The chemical problem at this site is to cover a helical surface of aromatic and aliphatic side chains while accommodating the arginines and acids around it. The target is an ArsR-family DNA-binding transcriptional regulator from Rhodobacterales, possibly a single domain of it, and the binder is a 92-residue minibinder.

Target: MTTRIDTAPEDTETDAVFAALAHTSRRRMLDHVRDTPGITVGALAAKFDTSRITVLNHLSVLTDAGLILSEKDGRTRKLFLNAAPMHAIQRRWIDAYGAYWAEQTLTLKDLAEAAFYSSNKDQTS

Starting binder: SEEELEKLSPEELNILFTFQNAVFAFLVSGLEEGEFEQYKDNPELFKALKKFAKNEEYQERAVSIFYRFFQGKLSPAEHLEEMMEIYKELAQ

Backbone model:
Amino acid sequence: MTTRIDTAPEDTETDAVFAALAHTSRRRMLDHVRDTPGITVGALAAKFDTSRITVLNHLSVLTDAGLILSEKDGRTRKLFLNAAPMHAIQRRWIDAYGAYWAEQTLTLKDLAEAAFYSSNKDQTS
Amino acid sequence: SEEELEKLSPEELNILFTFQNAVFAFLVSGLEEGEFEQYKDNPELFKALKKFAKNEEYQERAVSIFYRFFQGKLSPAEHLEEMMEIYKELAQ
């Protein structure tokens, strides 16, 4: 059933992103890096009640997946979020559902906008 | 299956899409748990989302569902059906 022909290079990158997201601690690390661009590895590690080795292993998974970029600044490493792989996955998600529900007379975007933003247009002049 | 989705009212289907979208944003797009407050006017949905954010097992199930969808192993309908099962468990 499964063949290697169906595995494209971008599917491999997608695999790495989802593997990285499959752990709560890694998602919390992404949150901290998003909230504090340039946070050092030491400062990030201090936010977790686990060994520094464990934090570094998680960071390795995140950097290998392309979700965190590190920049050496002297003796420290500063961390930055790379949102591009997540944006690419989000766009594919929206496109796949948009295509499906266009065939079924509904669109995911219309439903999401109705649910997320509600009928608040009266509040804008 | 598709039969279970066909039994949903338009309102129920809209709630399920909203749950699925919020979960996707939380897991993939970095939506913060505090942003679920925007759904507080739908108490069942809001409670399910709060439970989801606190439960690693459900989060891992959802990541697996998204991953299989992006591998081409799930149609959009099949994906929605699996998310409906999570929603129903959390809404209990």

All structures and binding effects here are computed estimates that experiments would have to confirm. At the outset, binder helices 2, 5 and 6 meet the target around its F18, W93 and Y97. Each step swaps binder residues in the baseline, the best design so far.

Step 1. The N21->F, E60->N variant is thought to leave the binder better able to bind the target. On helix 2, N21 only grazes target W93, whereas phenylalanine rests against W93 and I94. On helix 5, E60 hardly reaches target A22, while asparagine hydrogen-bonds to target R27. Either the added nonpolar burial or the new bond could be responsible. Both swaps enter the baseline.

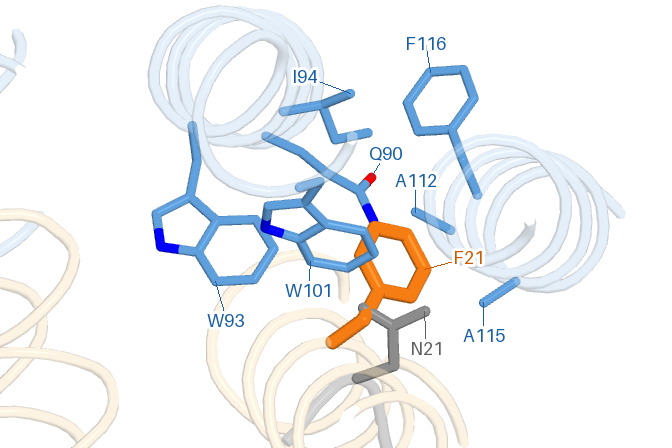
N21->F near target W93, I94 and W101, with the old side chain gray, the new one orange and target residues blue. The close-ups each come from a single predicted structure, whose polar contacts are dashed; some don't hold up in repeat predictions, and the text doesn't count them.

Step 2. The binder bearing F24->K and F66->L is predicted to stick far worse than the baseline. Binder F24 had covered target I89, Q90 and W93, and binder F66 had covered target F18. The variant cannot be placed reliably, so its contacts are unknown. Burying a lysine charge while removing two rings is plausibly costly. Both phenylalanines stay.

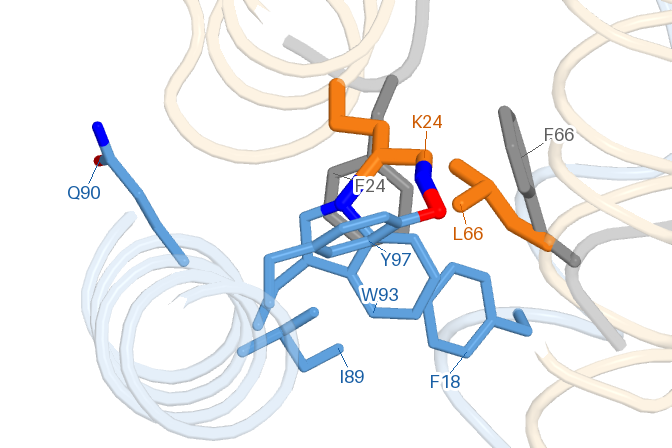
F24->K and F66->L with target F18, I89, Q90, W93 and Y97.

Step 3. Logged F17->Q and L27->I, both on helix 2. Predicted affinity: improved. F17 had lain against target Y97, Y100 and W101, and glutamine keeps only W101. Position 27 skims target L21 and R27 before and after, while binder S75 picks up target T2. These contacts do not explain the gain. Both swaps carry forward.

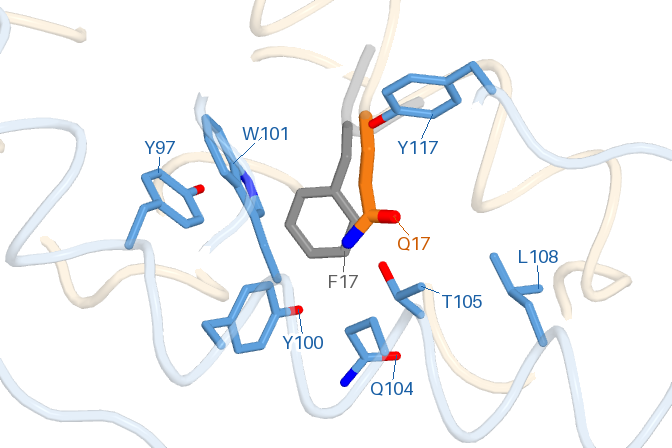
F17->Q with target Y97, Y100, W101 and nearby residues.

Step 4. With E56->D and Y67->A on helix 5, the target is expected to find the binder a tighter partner. The shorter acid keeps the contact with target T24 and the salt bridge to target R28. Alanine gives up the tyrosine's hydrogen bond to target D15 but still meets F18, and binder Q59 regains a bond to target R27. Less bulk may let the helix seat better. Both are kept.

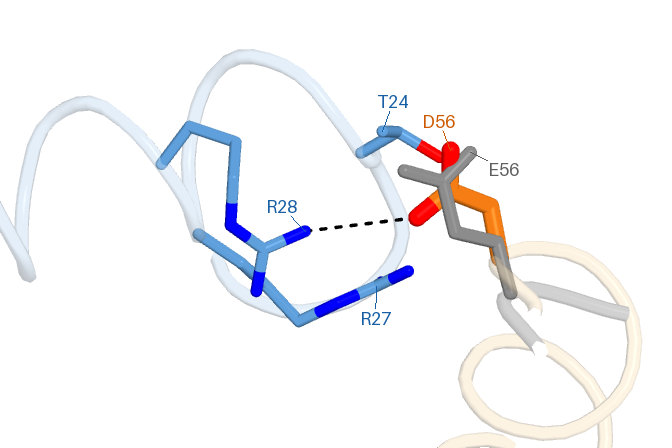
E56->D with target T24, R27 and R28.

Step 5. Together, N14->P, F69->Y and A77->F are a predicted loss for binding. Proline drops the contact with target L111 and may strain helix 2. F69 had fitted against target I5, W93 and A96; tyrosine keeps only W93, perhaps because its hydroxyl suits that nonpolar recess poorly. On helix 6, F77 merely brushes target Y100, where alanine sat snugly. The baseline stands.

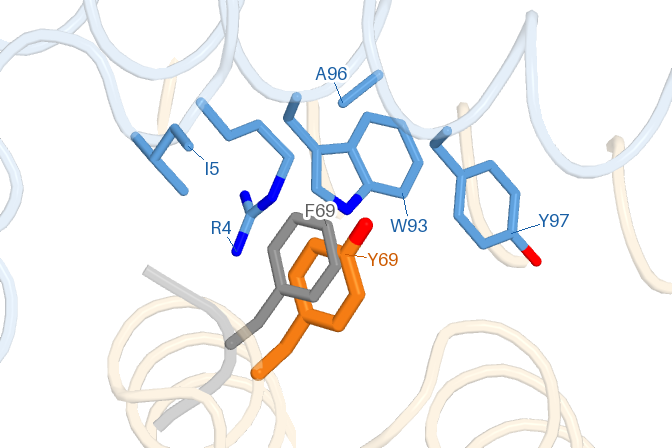
F69->Y with target R4, I5, W93, A96 and Y97.

Step 6. The A25->D, V28->L, S29->F variant binds more tightly than the baseline in the model. All three lie on helix 2. D25 hydrogen-bonds to target Q90, a role S29 had filled. Leucine extends valine's reach from target M86 to I89 and Q90. F29 lies across target M86, H87 and Q90, and its backbone bonds to R34. The trio appears to widen the buried surface while preserving a polar partner for Q90, and it joins the baseline.

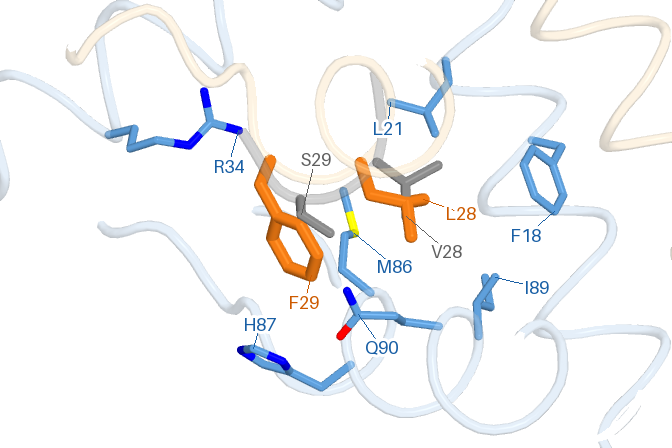
V28->L and S29->F with target R34, M86, H87, I89, Q90 and nearby residues.

Step 7. A67->I with S75->D is thought to leave the binder far less able to bind. Isoleucine meets target F18 as alanine did, and loop position 75 stays at the fringe of the target's N-terminus. Elsewhere, binder V63 loses target L21 and binder H79 loses target Y97. A branched side chain might shift helix 5, but the contacts hardly account for so large a drop. Neither is kept.

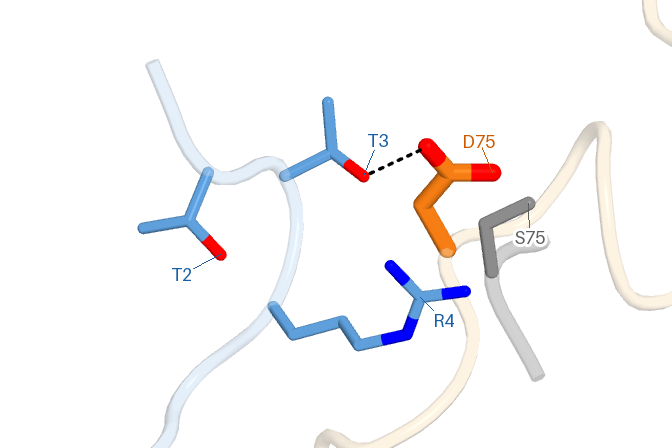
S75->D with target T2, T3 and R4.

Step 8. The binder bearing H79->A alone is predicted to stick better than the baseline. This helix 6 histidine had hydrogen-bonded to target W93 and leaned on Y97, which alanine scarcely reaches. Other binder residues close in: F21 on target Y97, L28 on F18 and F66 on W93. The likely inference is that the freed room is worth more than the lost bond. A79 carries forward.

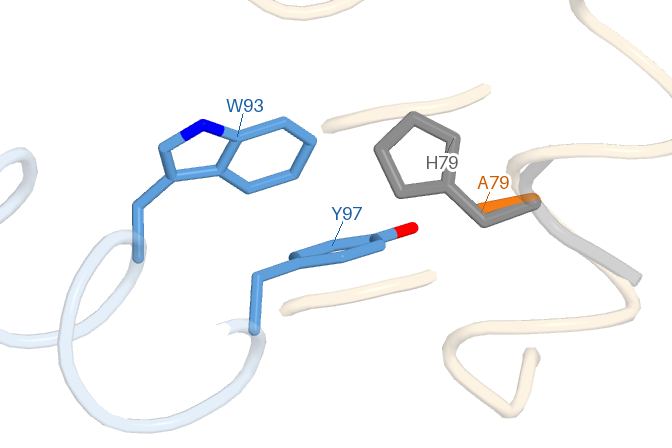
H79->A with target W93 and Y97.

Step 9. Logged D56->E and K73->R. Predicted affinity: about maintained. Glutamate keeps target T24 but loses the salt bridge to R28 and the backbone bond to R27, suggesting that these are not essential. Loop position 73 bonds to target R4 through its backbone, which either side chain allows. The baseline is unchanged.

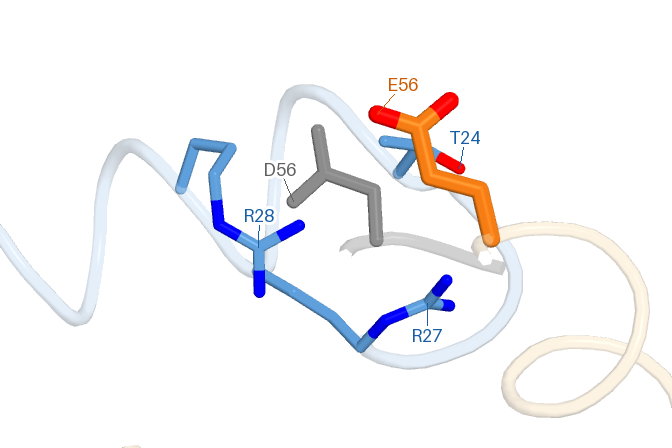
D56->E with target T24, R27 and R28.

Step 10. If F24->L and N60->E are introduced, the target is expected to find a much looser partner. Leucine keeps target W93 but loses Q90, and E60 bonds to target T24 in place of R27. Binder F21 and L28 also slip off target Y97 and F18, respectively. As with lysine earlier, the missing ring at 24 is a suspect, though neither step isolates it. Both swaps are dropped.

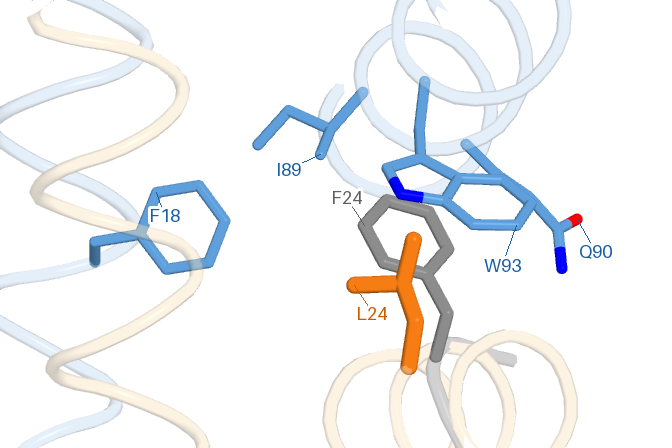
F24->L with target F18, I89, Q90 and W93.

Step 11. L28->N with D56->T is a computed loss for binding. Leucine had filled the space among target F18, M86, I89 and Q90, while asparagine only skirts it, and an amide is probably a poor match for such greasy walls. Threonine retains target T24 without the bonds to R27 and R28. The binder's loop also releases target R4. The baseline holds.

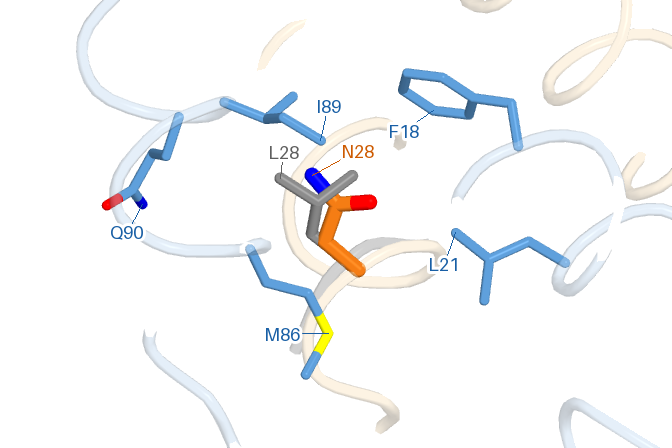
L28->N with target F18, L21, M86, I89 and Q90.

Step 12. The D56->R, A79->R variant is modelled to bind far less tightly than the baseline. R56 still touches target T24, but brings positive charge near target R27 and R28 and bonds to neither. R79 presses on target W93, refilling the room that alanine opened, and binder L28 again loses target F18. Repulsion and crowding could both contribute. Neither swap is retained.

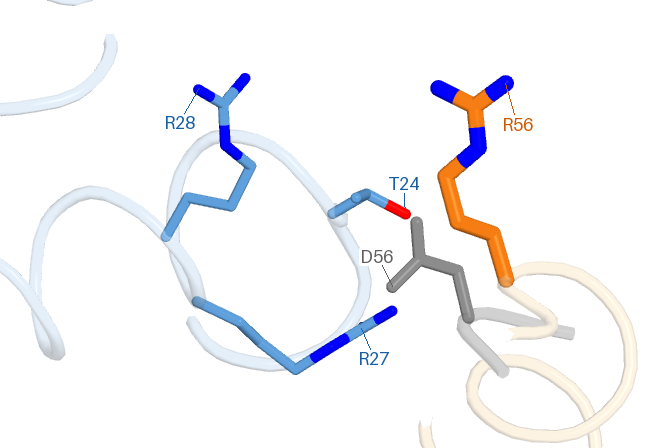
D56->R with target T24, R27 and R28.

Step 13. The L28->V, F70->M, S75->V variant is thought to leave the binder less able to bind. V28 retreats to target M86 alone. On helix 5, F70 had spanned target I5, T14, F18, I89, R92 and W93, and methionine misses I5 and I89. V75 finds target Y100, which apparently does not offset the thinner packing. All three are set aside.

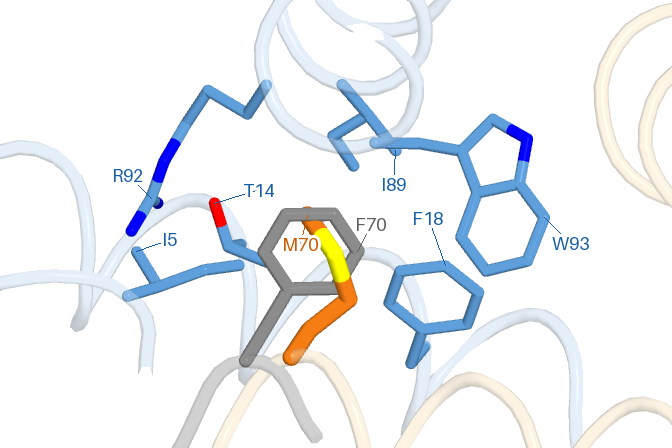
F70->M with target I5, T14, F18, I89, R92 and W93.

Step 14. The binder bearing S75->I and L80->I is predicted to stick worse than the baseline. I75 makes no lasting target contact. On helix 6, I80 packs on target Y97 and Y100, where leucine barely reached Y97. However, binder F69 and P76 both lose Y97, including the P76 backbone hydrogen bond, so the new contacts may displace more useful ones. The baseline stays.

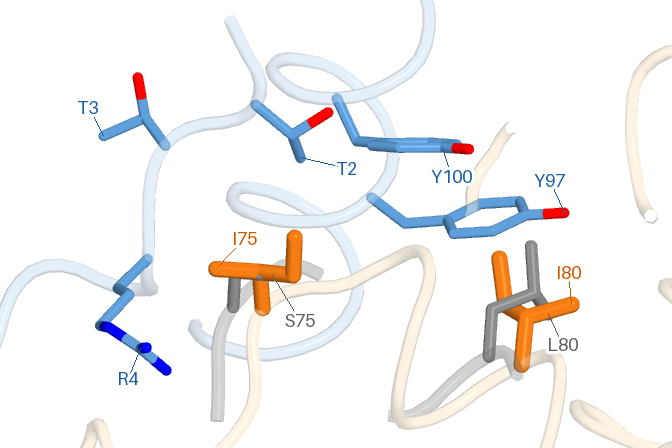
L80->I and S75->I with target T2, T3, R4, Y97 and Y100.

Step 15. Logged N60->P and E78->F. Predicted affinity: sharply worsened. N60's hydrogen bond to target R27 disappears, as does the salt bridge from E78, on helix 6, to target R4. Neither replacement holds any steady contact. Proline also lacks the backbone NH that a helix uses and may distort helix 5. Neither carries forward.

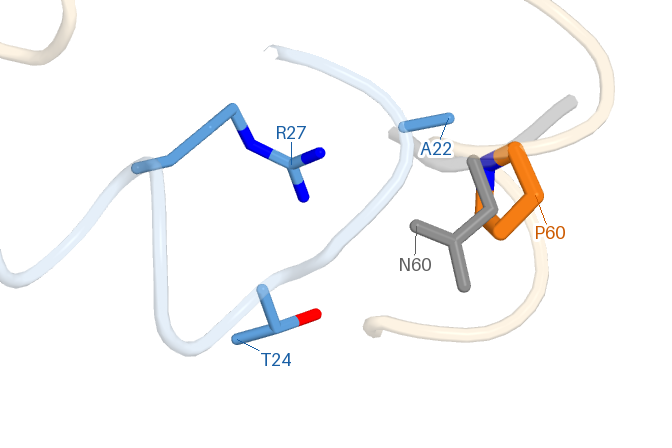
N60->P with target A22, T24 and R27.

Step 16. Given L28->M, F70->I and E78->K, the target is expected to find a looser partner. Methionine trades target Q90 for L21 and otherwise packs much like leucine. I70 loses target I5, T14 and I89, probably for want of the ring's reach. K78 reverses the charge that paired with target R4, and the salt bridge is gone. The baseline is retained.

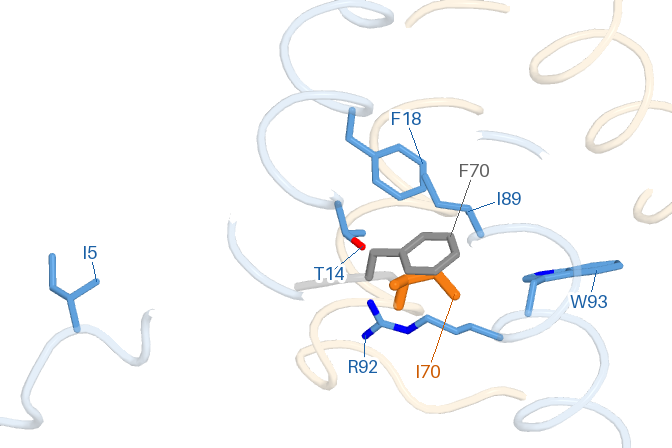
F70->I with target I5, T14, F18, I89, R92 and W93.

The best design overall is the one from step 8, carrying F17->Q, N21->F, A25->D, L27->I, V28->L, S29->F, E56->D, E60->N, Y67->A and H79->A. It is predicted to bind far better than the start, with a confidently modelled interface.

Final binder: SEEELEKLSPEELNILQTFQFAVFDFILFGLEEGEFEQYKDNPELFKALKKFAKNDEYQNRAVSIFARFFQGKLSPAEALEEMMEIYKELAQ

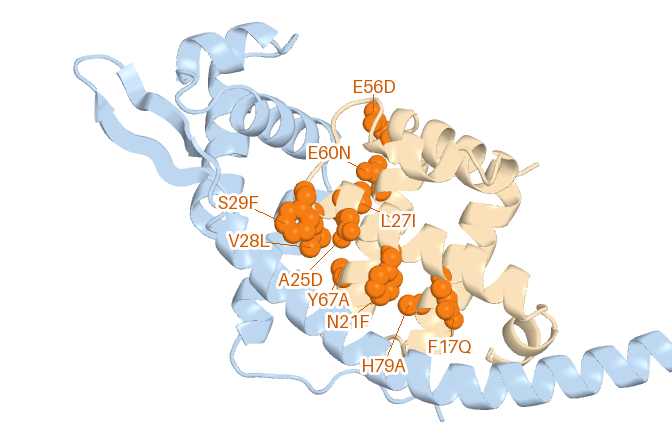
The whole final complex, with the target pale blue, the binder pale orange and side chains that differ from the start as orange spheres.

The predictions favor a broad nonpolar cover over target F18, I89, W93 and Y97, built from binder phenylalanines at 21, 24, 66, 69 and 70. Leucine at 28 and phenylalanine at 29 extend it over target M86. Beside these large residues they favor small ones, namely alanine at 67, 77 and 79. Only the swap at 79 was tested alone, so the other preferences are inferred from combinations.

At the rim, the predictions favor binder Q59 and N60 facing target R27, D25 facing Q90, E78 facing R4, and an acid of either length at 56, near R27 and R28. Backbone bonds from binder G72 and K73 to target R4, and from P76 to Y97, complete the edge. They argue against charged or polar side chains at 24 and 28, smaller replacements for the central rings, positive charge facing the target's arginines, proline at helical positions 14 and 60, and bulk at 79.